Editing a minibinder against a Bacillus alpha-glucosidase C-terminal domain

The target, from a Bacillus alpha-glucosidase C-terminal domain-containing protein: VITDGKYEIIDMKHPNVWVYTRKLEDEVLLVVNNFYEETITYSVPEEVRVNGMKQEILISNYEDSGEDIRNLILRPYESIVYRFTK

The starting binder: SAERIREIIDVMIDNVKSLFKFYAEKGLSPEEMKERMKKFVRESAEGMLERLEKQVSSEERAEFEKQKKRLERLIDAFDNNPPAEVLENLLSQ

Modelled complex:
């Protein structure tokens, strides 16, 4: 399962966001968590390479979570799980 | 499908477990970690569960109820404010 994939923390220095990936050959799981009680803007760093892959949201605690991972608006405690497949 | 539901719940659990490691890396005390994790778990994991339930088909309902219990046990552990050592044991399973 994807939760057995290679774990990598992304953007560790960010004070309010917990972002990580889980990677297998044909799948990337990208998890973005806003731990701040305010709405913030966030851009997933370019080191997360998902060009050419199909993107879907597996689950989020909000409706209508953003789909442009390079230009997100994260509401309080918004937590989004993206799945990318080739 | 039943596999889809199990996979999504597995990801939710993994996210909660990963959070504990993240706070440890930030140098927060065990008590600070508990308080921050309690709030996140309540707002994020419970919210995800509510939204997943709205997406569950009739064929997936039985598996959803089974998997929901796994995540609820984790959420209840944080709500009961257990000692950090107990939380570490729960998260390592």
């Amino acid at each position: 399962v994807i939760t057995d994939g290679k774990y990598e923390i992304i953007d560790m220095k960010h004070p309010n966001v917990w972002v990580y990936t889980r990677k297998l050959e044909d799948e990337v799981l990208l998890v973005v968590n806003n731990f701040y009680e305010e709405t913030i803007t966030y851009s997933v760093p370019e080191e997360v390479r998902v060009n050419g892959m199909k993107q879907e949201i597996l689950i989020s605690n909000y409706e209508d979570s953003g789909e442009d991972i390079r230009n997100l608006i994260l509401r309080p405690y918004e937590s989004i799980v993206y799945r990318f497949t080739k | 499908s039943a596999e889809r539901i199990r996979e999504i719940i597995d990801v939710m659990i993994d996210n909660v477990k990963s959070l504990f490691k993240f706070y440890a890396e930030k140098g927060l005390s065990p008590e600070e970690m508990k308080e921050r994790m309690k709030k996140f778990v309540r707002e994020s994991a419970e919210g995800m569960l509510e939204r997943l339930e709205k997406q569950v088909s009739s064929e997936e309902r039985a598996e959803f109820e089974k998997q929901k219990k796994r995540l609820e046990r984790l959420i209840d552990a944080f709500d009961n404010n257990p000692p950090a050592e107990v939380l570490e044991n729960l998260l390592s399973q």

Every structure here is computed, and every verdict on binding comes from a prediction of the interface rather than a measurement.

Is predicted binding diminished by changing the binder's aspartate 14 to serine and methionine 48 to leucine? Yes, greatly. In helix 1, Ser14 keeps only a hydrogen bond to target Arg22, where aspartate formed a salt bridge and touched target Thr3. In helix 2, Leu48 still covers the target's Ile59, Ser60 and Asn61 but no longer reaches Ser79. Either loss could matter. The parent, meaning the best design so far, remains the starting binder.

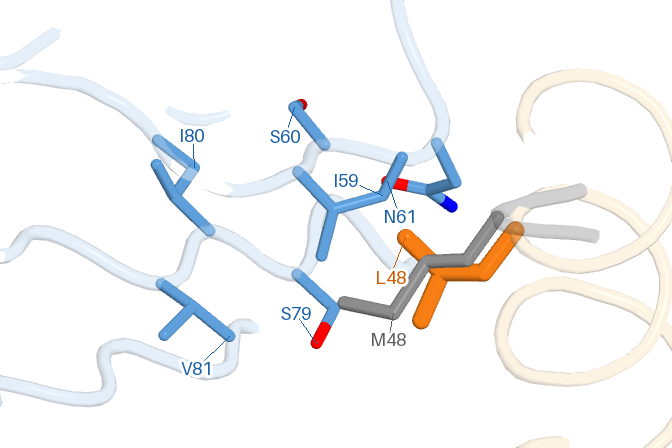
Methionine 48 to leucine near target Ile59, Ser60, Asn61 and Ser79, with the old side chain gray, the new one orange and target residues blue. Here and below, any dashes link polar atoms that lie close in one sampled model; a bond that most other predictions lack is treated as absent in the text.

What would you anticipate from phenylalanine 40 to methionine and methionine 48 to proline, both in helix 2? A predicted decline. Met40 preserves the packing on target Asn33 and Phe35 and adds Tyr77, but Pro48 loses target Ser60 and Ser79. Binder Ser44 also loses its hydrogen bond to target Ser79. Proline cannot donate a backbone hydrogen bond, so it may disturb the helix here.

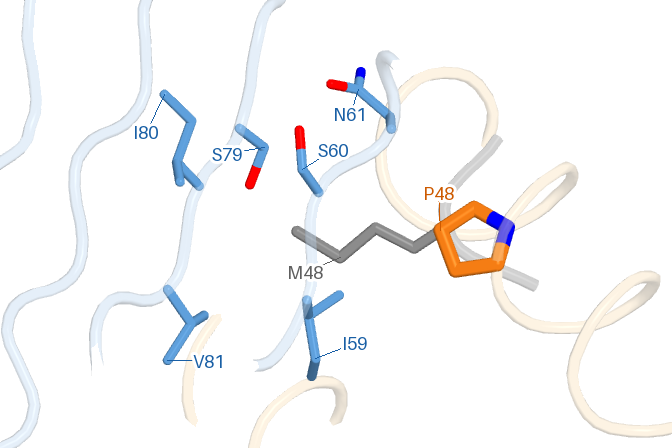
Methionine 48 to proline beside target Ile59, Ser60, Asn61 and Ser79.

With aspartate 14 to serine and glycine 47 to proline, is modelled binding tightened or loosened? Seemingly neither, so the parent stays. Ser14 gives up the salt bridge for a hydrogen bond to target Tyr20, while Pro47 in helix 2 rests against target Asn61, which glycine only grazed. The bridge seems dispensable, unless the new packing compensates.

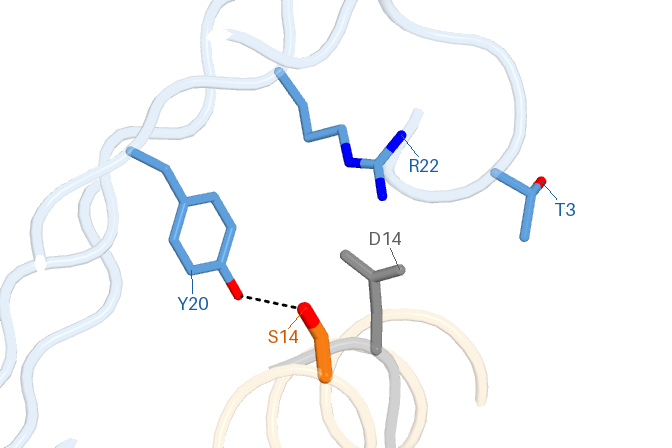
Aspartate 14 to serine near target Thr3, Tyr20 and Arg22.

Do serine 18 to proline and phenylalanine 22 to leucine compromise binding relative to the parent? Yes, in the prediction they do. Both helix 1 positions still touch target Trp18, but Pro18 loses the target's Tyr7 and Tyr20. Proline may strain the helix, and leucine offers tryptophan less surface than an aromatic ring does.

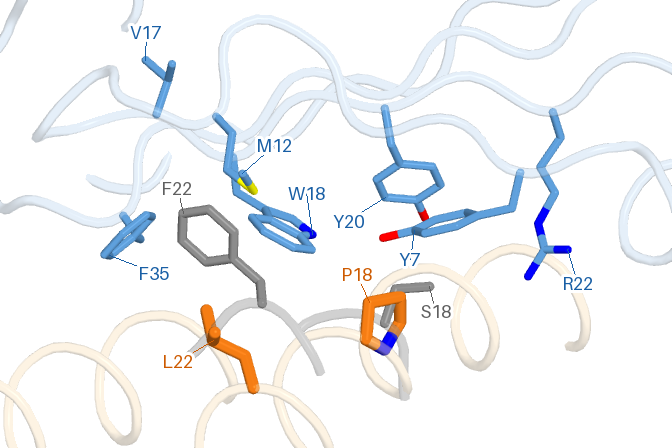
Serine 18 to proline and phenylalanine 22 to leucine near target Tyr7, Trp18 and Tyr20.

Is a mutant with asparagine 15 to alanine, serine 18 to glutamine and serine 44 to aspartate predicted to bind more strongly? No, it appears to bind far more weakly. In helix 1, Ala15 cannot make asparagine's hydrogen bonds to target Tyr20 and Asn33, and Gln18 also loses Tyr20. In helix 2, Asp44 touches target Ser79 without the former hydrogen bond. Losing polar anchors on both helices is a plausible cause.

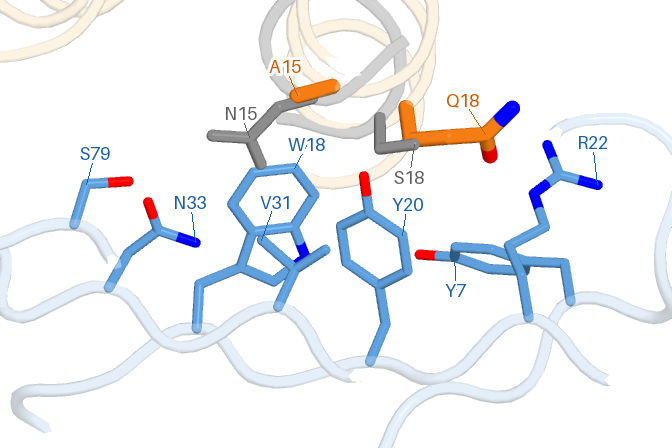
Asparagine 15 to alanine and serine 18 to glutamine near target Trp18, Tyr20 and Asn33.

Would skipping a mutant with aspartate 14 to glutamate, phenylalanine 40 to glutamate and leucine 52 to methionine mean missing a better binder? No, it is predicted to bind about the same, and the parent stays. It docks differently, however. Glu14 moves to target Ile59, and Glu40 leaves target Asn33 and Phe35 to pair with Arg22. Met52 in helix 2 meets target Phe35, where leucine had skimmed Ile59. This says little about the original site's preferences.

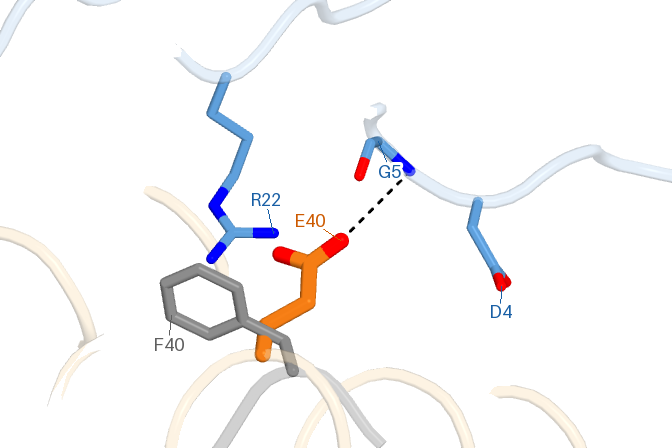
Phenylalanine 40 to glutamate near target Asp4, Gly5 and Arg22, with the old binder laid onto the new pose.

Do isoleucine 8 to tryptophan and aspartate 14 to threonine diminish predicted binding? Yes, sharply. Ile8 in helix 1 packed against target Ile59, whereas Trp8 only brushes Leu58. Thr14 loses the salt bridge and scarcely contacts the target. Since other mutants tolerate losing that bridge, a poorly fitting tryptophan is a reasonable suspect.

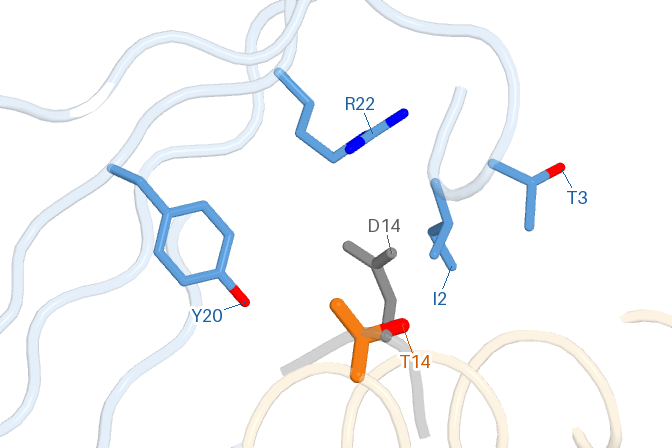
Aspartate 14 to threonine near target Ile2, Thr3, Tyr20 and Arg22.

What outcome would you expect from leucine 19 to alanine, phenylalanine 20 to tryptophan and methionine 48 to leucine? A predicted improvement, and this mutant becomes the parent. In helix 1, Ala19 still touches target Phe35, while position 20 has no lasting target contact before or after. Leu48 again covers target Ile59, Ser60 and Asn61 without Ser79. Binder Ser18 gains a hydrogen bond to target Trp18, binder Phe22 reaches target Asn16, and binder Val11 trades target Val81 for Val31. Helix 1 may be seated better, though no single edit can be credited. Leucine 48 also appeared in the first mutant, so its effect seems to depend on its company.

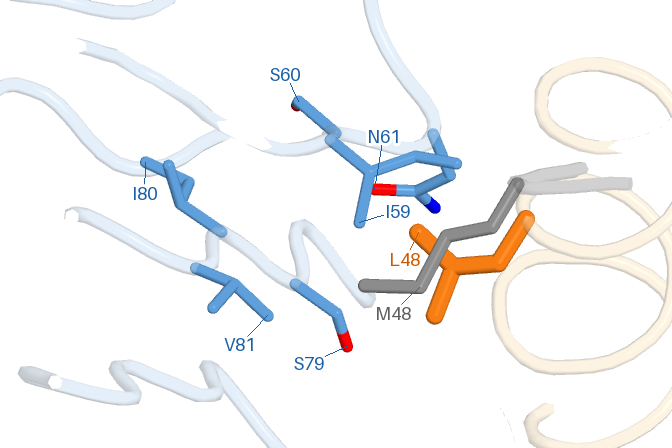
Methionine 48 to leucine alongside target Ile59, Ser60, Asn61 and Ser79.

Do phenylalanine 22 to tryptophan, arginine 36 to isoleucine and leucine 52 to glutamate tighten or loosen modelled binding? They loosen it greatly, by the look of it. Trp22 keeps target Phe35 and meets Trp18, but loses Asn16 and Tyr36. In helix 2, Ile36 drops arginine's contact with target Tyr36, and Glu52 loses leucine's light touch on target Ile59. Binder Tyr23 also loses its hydrogen bond to the backbone of target Phe35, suggesting a weakened grip on that loop.

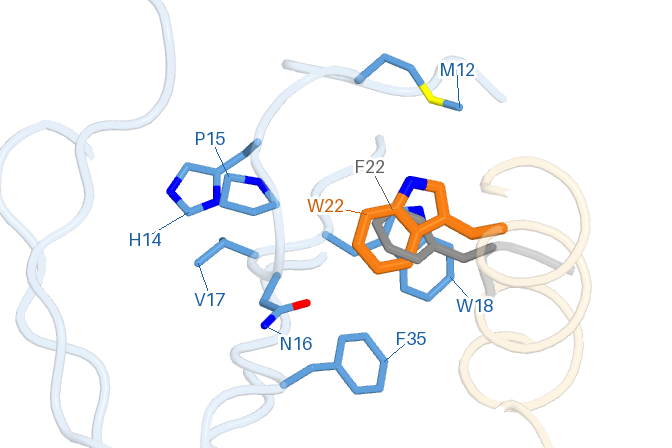
Phenylalanine 22 to tryptophan near target Asn16, Trp18 and Phe35, with the old binder laid onto the new pose.

Is predicted binding compromised by glutamate 7 to glutamine and glutamate 43 to asparagine? No, it improves, and both edits pass into the parent. In helix 1, Gln7 leaves target Ile2 and lies loosely near Asp4, Leu24 and Glu27, while binder Arg6 gains a salt bridge to target Asp4. In helix 2, Asn43 retains the backbone hydrogen bond to target Asn61 and the packing on Tyr77. Removing negative charge may ease repulsion from this acidic target.

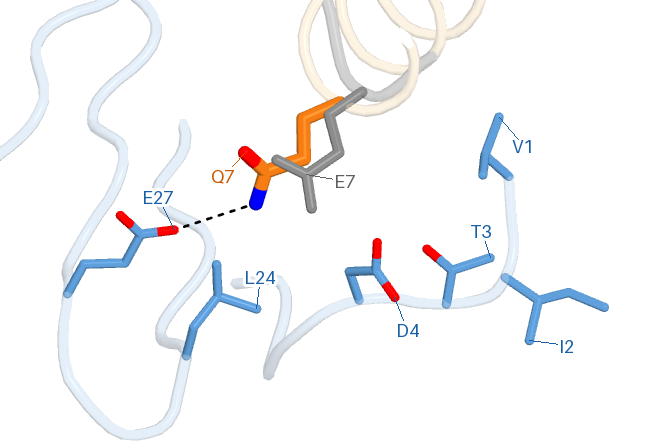
Glutamate 7 to glutamine near target Ile2, Asp4, Leu24 and Glu27.

Are lysine 26 to leucine and serine 44 to valine predicted to strengthen binding? No, it appears much weaker. Leu26 in helix 1 makes fuller contact with target Pro15 than lysine did. Val44 packs against target Tyr77 and Ser79, but has no hydroxyl to bond with Ser79. Binder Asn15 also loses its hydrogen bond to target Tyr20. The extra nonpolar contact seems a poor substitute for these bonds.

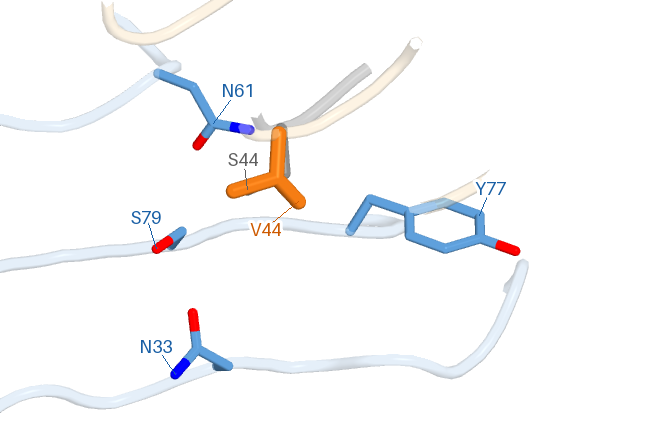
Serine 44 to valine near target Asn33, Asn61, Tyr77 and Ser79.

Would we miss a better binder by dropping the mutant with valine 11 to alanine, lysine 39 to arginine and serine 44 to threonine? No, its predicted binding declines. Ala11 in helix 1 loses valine's packing on target Val31. In helix 2, Arg39 keeps the salt bridge to target Glu37 but loses Tyr77, and Thr44 bonds to the backbone of target Tyr77 instead of Ser79. Even conservative edits seem able to spoil the fit.

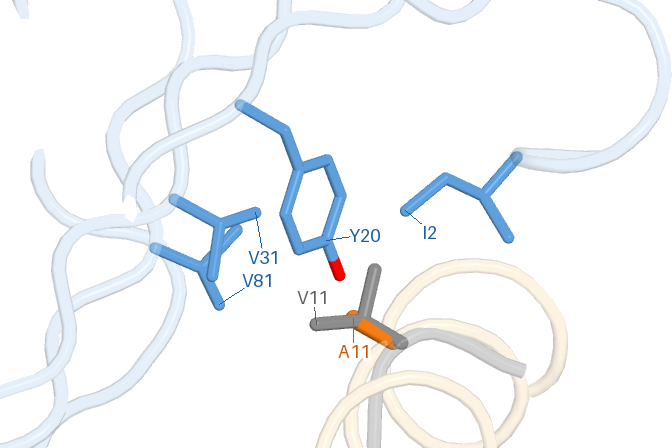
Valine 11 to alanine near target Tyr20, Val31 and Val81.

Is modelled binding diminished by glutamate 3 to arginine, phenylalanine 40 to proline and leucine 48 to threonine? Yes, severely. Arg3 in helix 1 removes a like-charge clash with target Asp4 but finds no partner. Pro40 still touches target Phe35 and Tyr77, while Thr48 keeps target Ile59 and Asn61 but loses Ser60. The binder shifts, and its Asn15 loses the bond to target Tyr20. A proline within helix 2 and a smaller, more polar residue at 48 could both contribute.

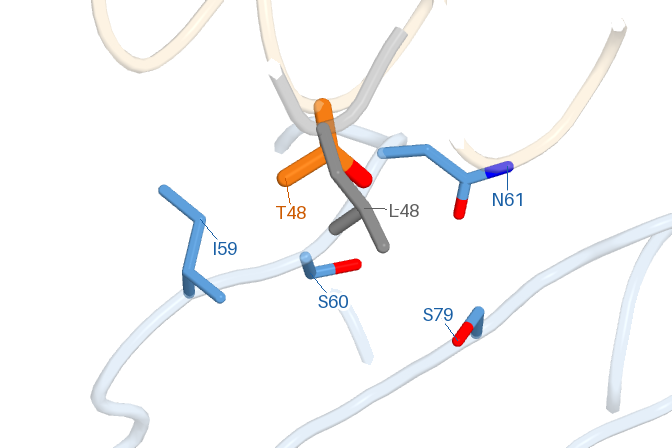
Leucine 48 to threonine near target Ile59, Ser60 and Asn61.

If you tried methionine 12 to isoleucine and asparagine 43 to isoleucine, what would you anticipate? An improvement in predicted binding, which makes this the parent. Position 12 in helix 1 has no persistent target contact in either form. Ile43 keeps the packing on target Tyr77 and the hydrogen bond to Asn61, which uses the backbone and so needs no polar side chain. Isoleucine may suit the tyrosine ring better, but the unchanged contacts do not explain the gain.

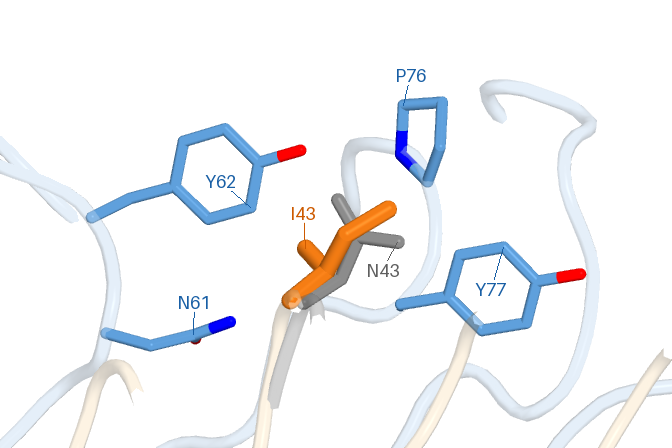
Asparagine 43 to isoleucine near target Asn61, Pro76 and Tyr77.

With aspartate 10 to glutamate and serine 44 to asparagine, is predicted binding tighter or looser? Looser, it seems. Position 10 in helix 1 only skims the target's N-terminus either way. Asn44 exchanges the bond to target Ser79 for bonds to Asn33 and the Tyr77 backbone. Binder Asn15 switches from target Tyr20 to Ser79, so the larger side chain may rearrange a polar network that serine fits better.

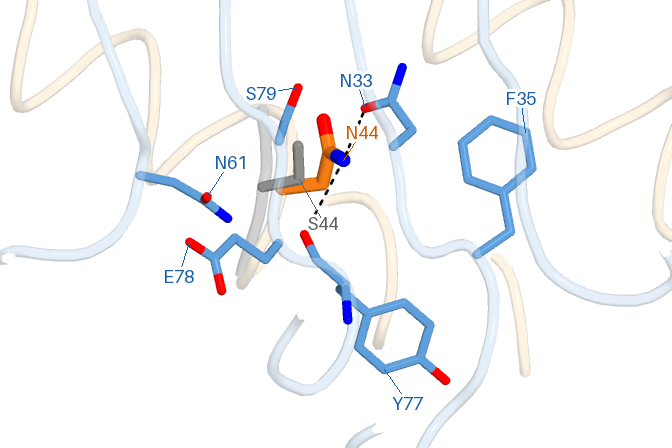
Serine 44 to asparagine near target Asn33, Tyr77 and Ser79.

Do phenylalanine 22 to methionine and leucine 48 to aspartate compromise the parent's predicted binding? Yes, heavily. Phe22 spanned the target's Pro15, Asn16, Trp18, Phe35 and Tyr36, whereas Met22 gains Val17 but loses Pro15 and Tyr36. Asp48 bonds to the backbone of target Asn61, yet loses Ser60 and puts a charge against nonpolar Ile59, which is probably costly. Binder Ser44 also loses its bond to target Ser79.

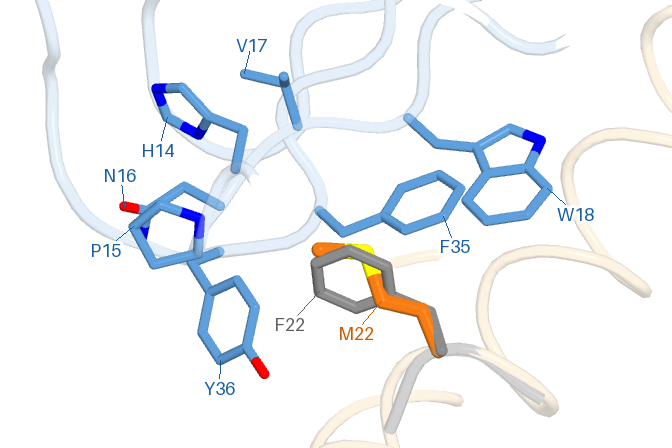
Phenylalanine 22 to methionine near target Pro15, Asn16, Trp18, Phe35 and Tyr36.

Is a mutant with alanine 2 to lysine and lysine 54 to glycine predicted to bind more strongly? No, it appears comparable, and the parent stays. Neither position, in helices 1 and 2 respectively, holds a contact with the target before or after, which probably explains the tolerance.

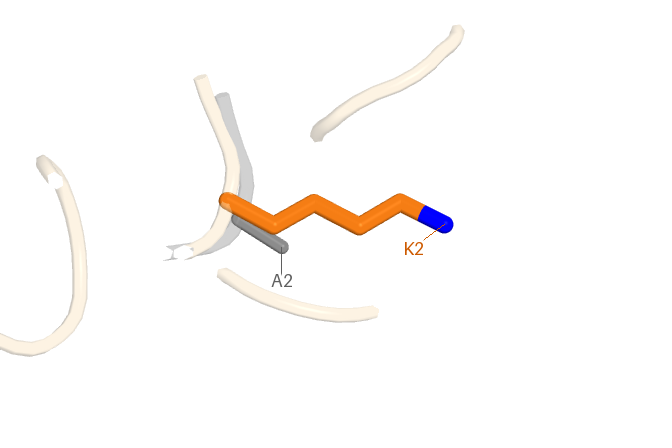
Alanine 2 to lysine, with no target residue close enough to be drawn.

The best design carries Gln7, Ile12, Ala19, Trp20, Ile43 and Leu48, and is predicted to bind far better than the starting binder, with a confidently modelled interface.

Its sequence: SAERIRQIIDVIIDNVKSAWKFYAEKGLSPEEMKERMKKFVRISAEGLLERLEKQVSSEERAEFEKQKKRLERLIDAFDNNPPAEVLENLLSQ

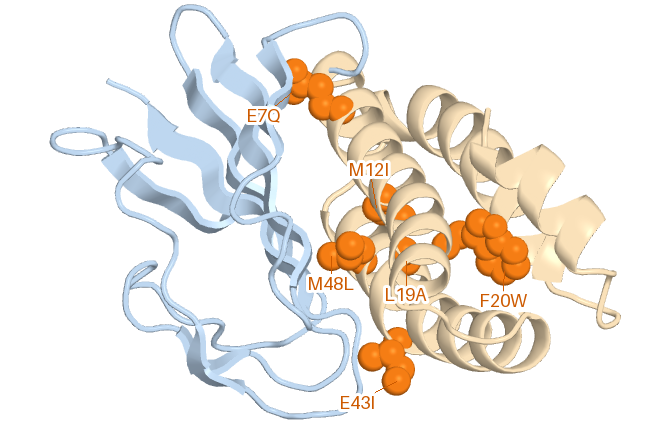
The final complex, with the target pale blue, the binder pale orange and side chains that differ from the start as orange spheres.

The predictions favor two helices that combine nonpolar packing with a few well-placed hydrogen bonds, though these preferences are inferred from edits made in groups. On helix 1, they favor binder Phe22 among the target's Pro15, Trp18, Phe35 and Tyr36, supported by binder Ala19 and Tyr23 against target Phe35. Binder Ile8 and Val11 supply aliphatic contact with target Ile59 and Val31. Binder Asn15 bonds to target Tyr20 and Asn33, and a small serine at 18 bonds to target Trp18. The salt bridge from binder Asp14 to target Arg22 persists but appears less essential.

On helix 2, they favor binder Phe40 against target Phe35 and Tyr77, Lys39 paired with target Glu37, Ile43 on target Tyr77, and Leu48 over target Ile59 to Asn61. Binder Arg51, never edited, bonds to the backbone of target Ser60 and Tyr62. Serine at 44 bonds to target Ser79, and every mutant replacing it is predicted to fare worse, as is every mutant replacing binder Phe22. The predictions also lean against proline at binder positions 18, 40 and 48, polar side chains at 48, bulk at 8, and negative charge at 7 and 43.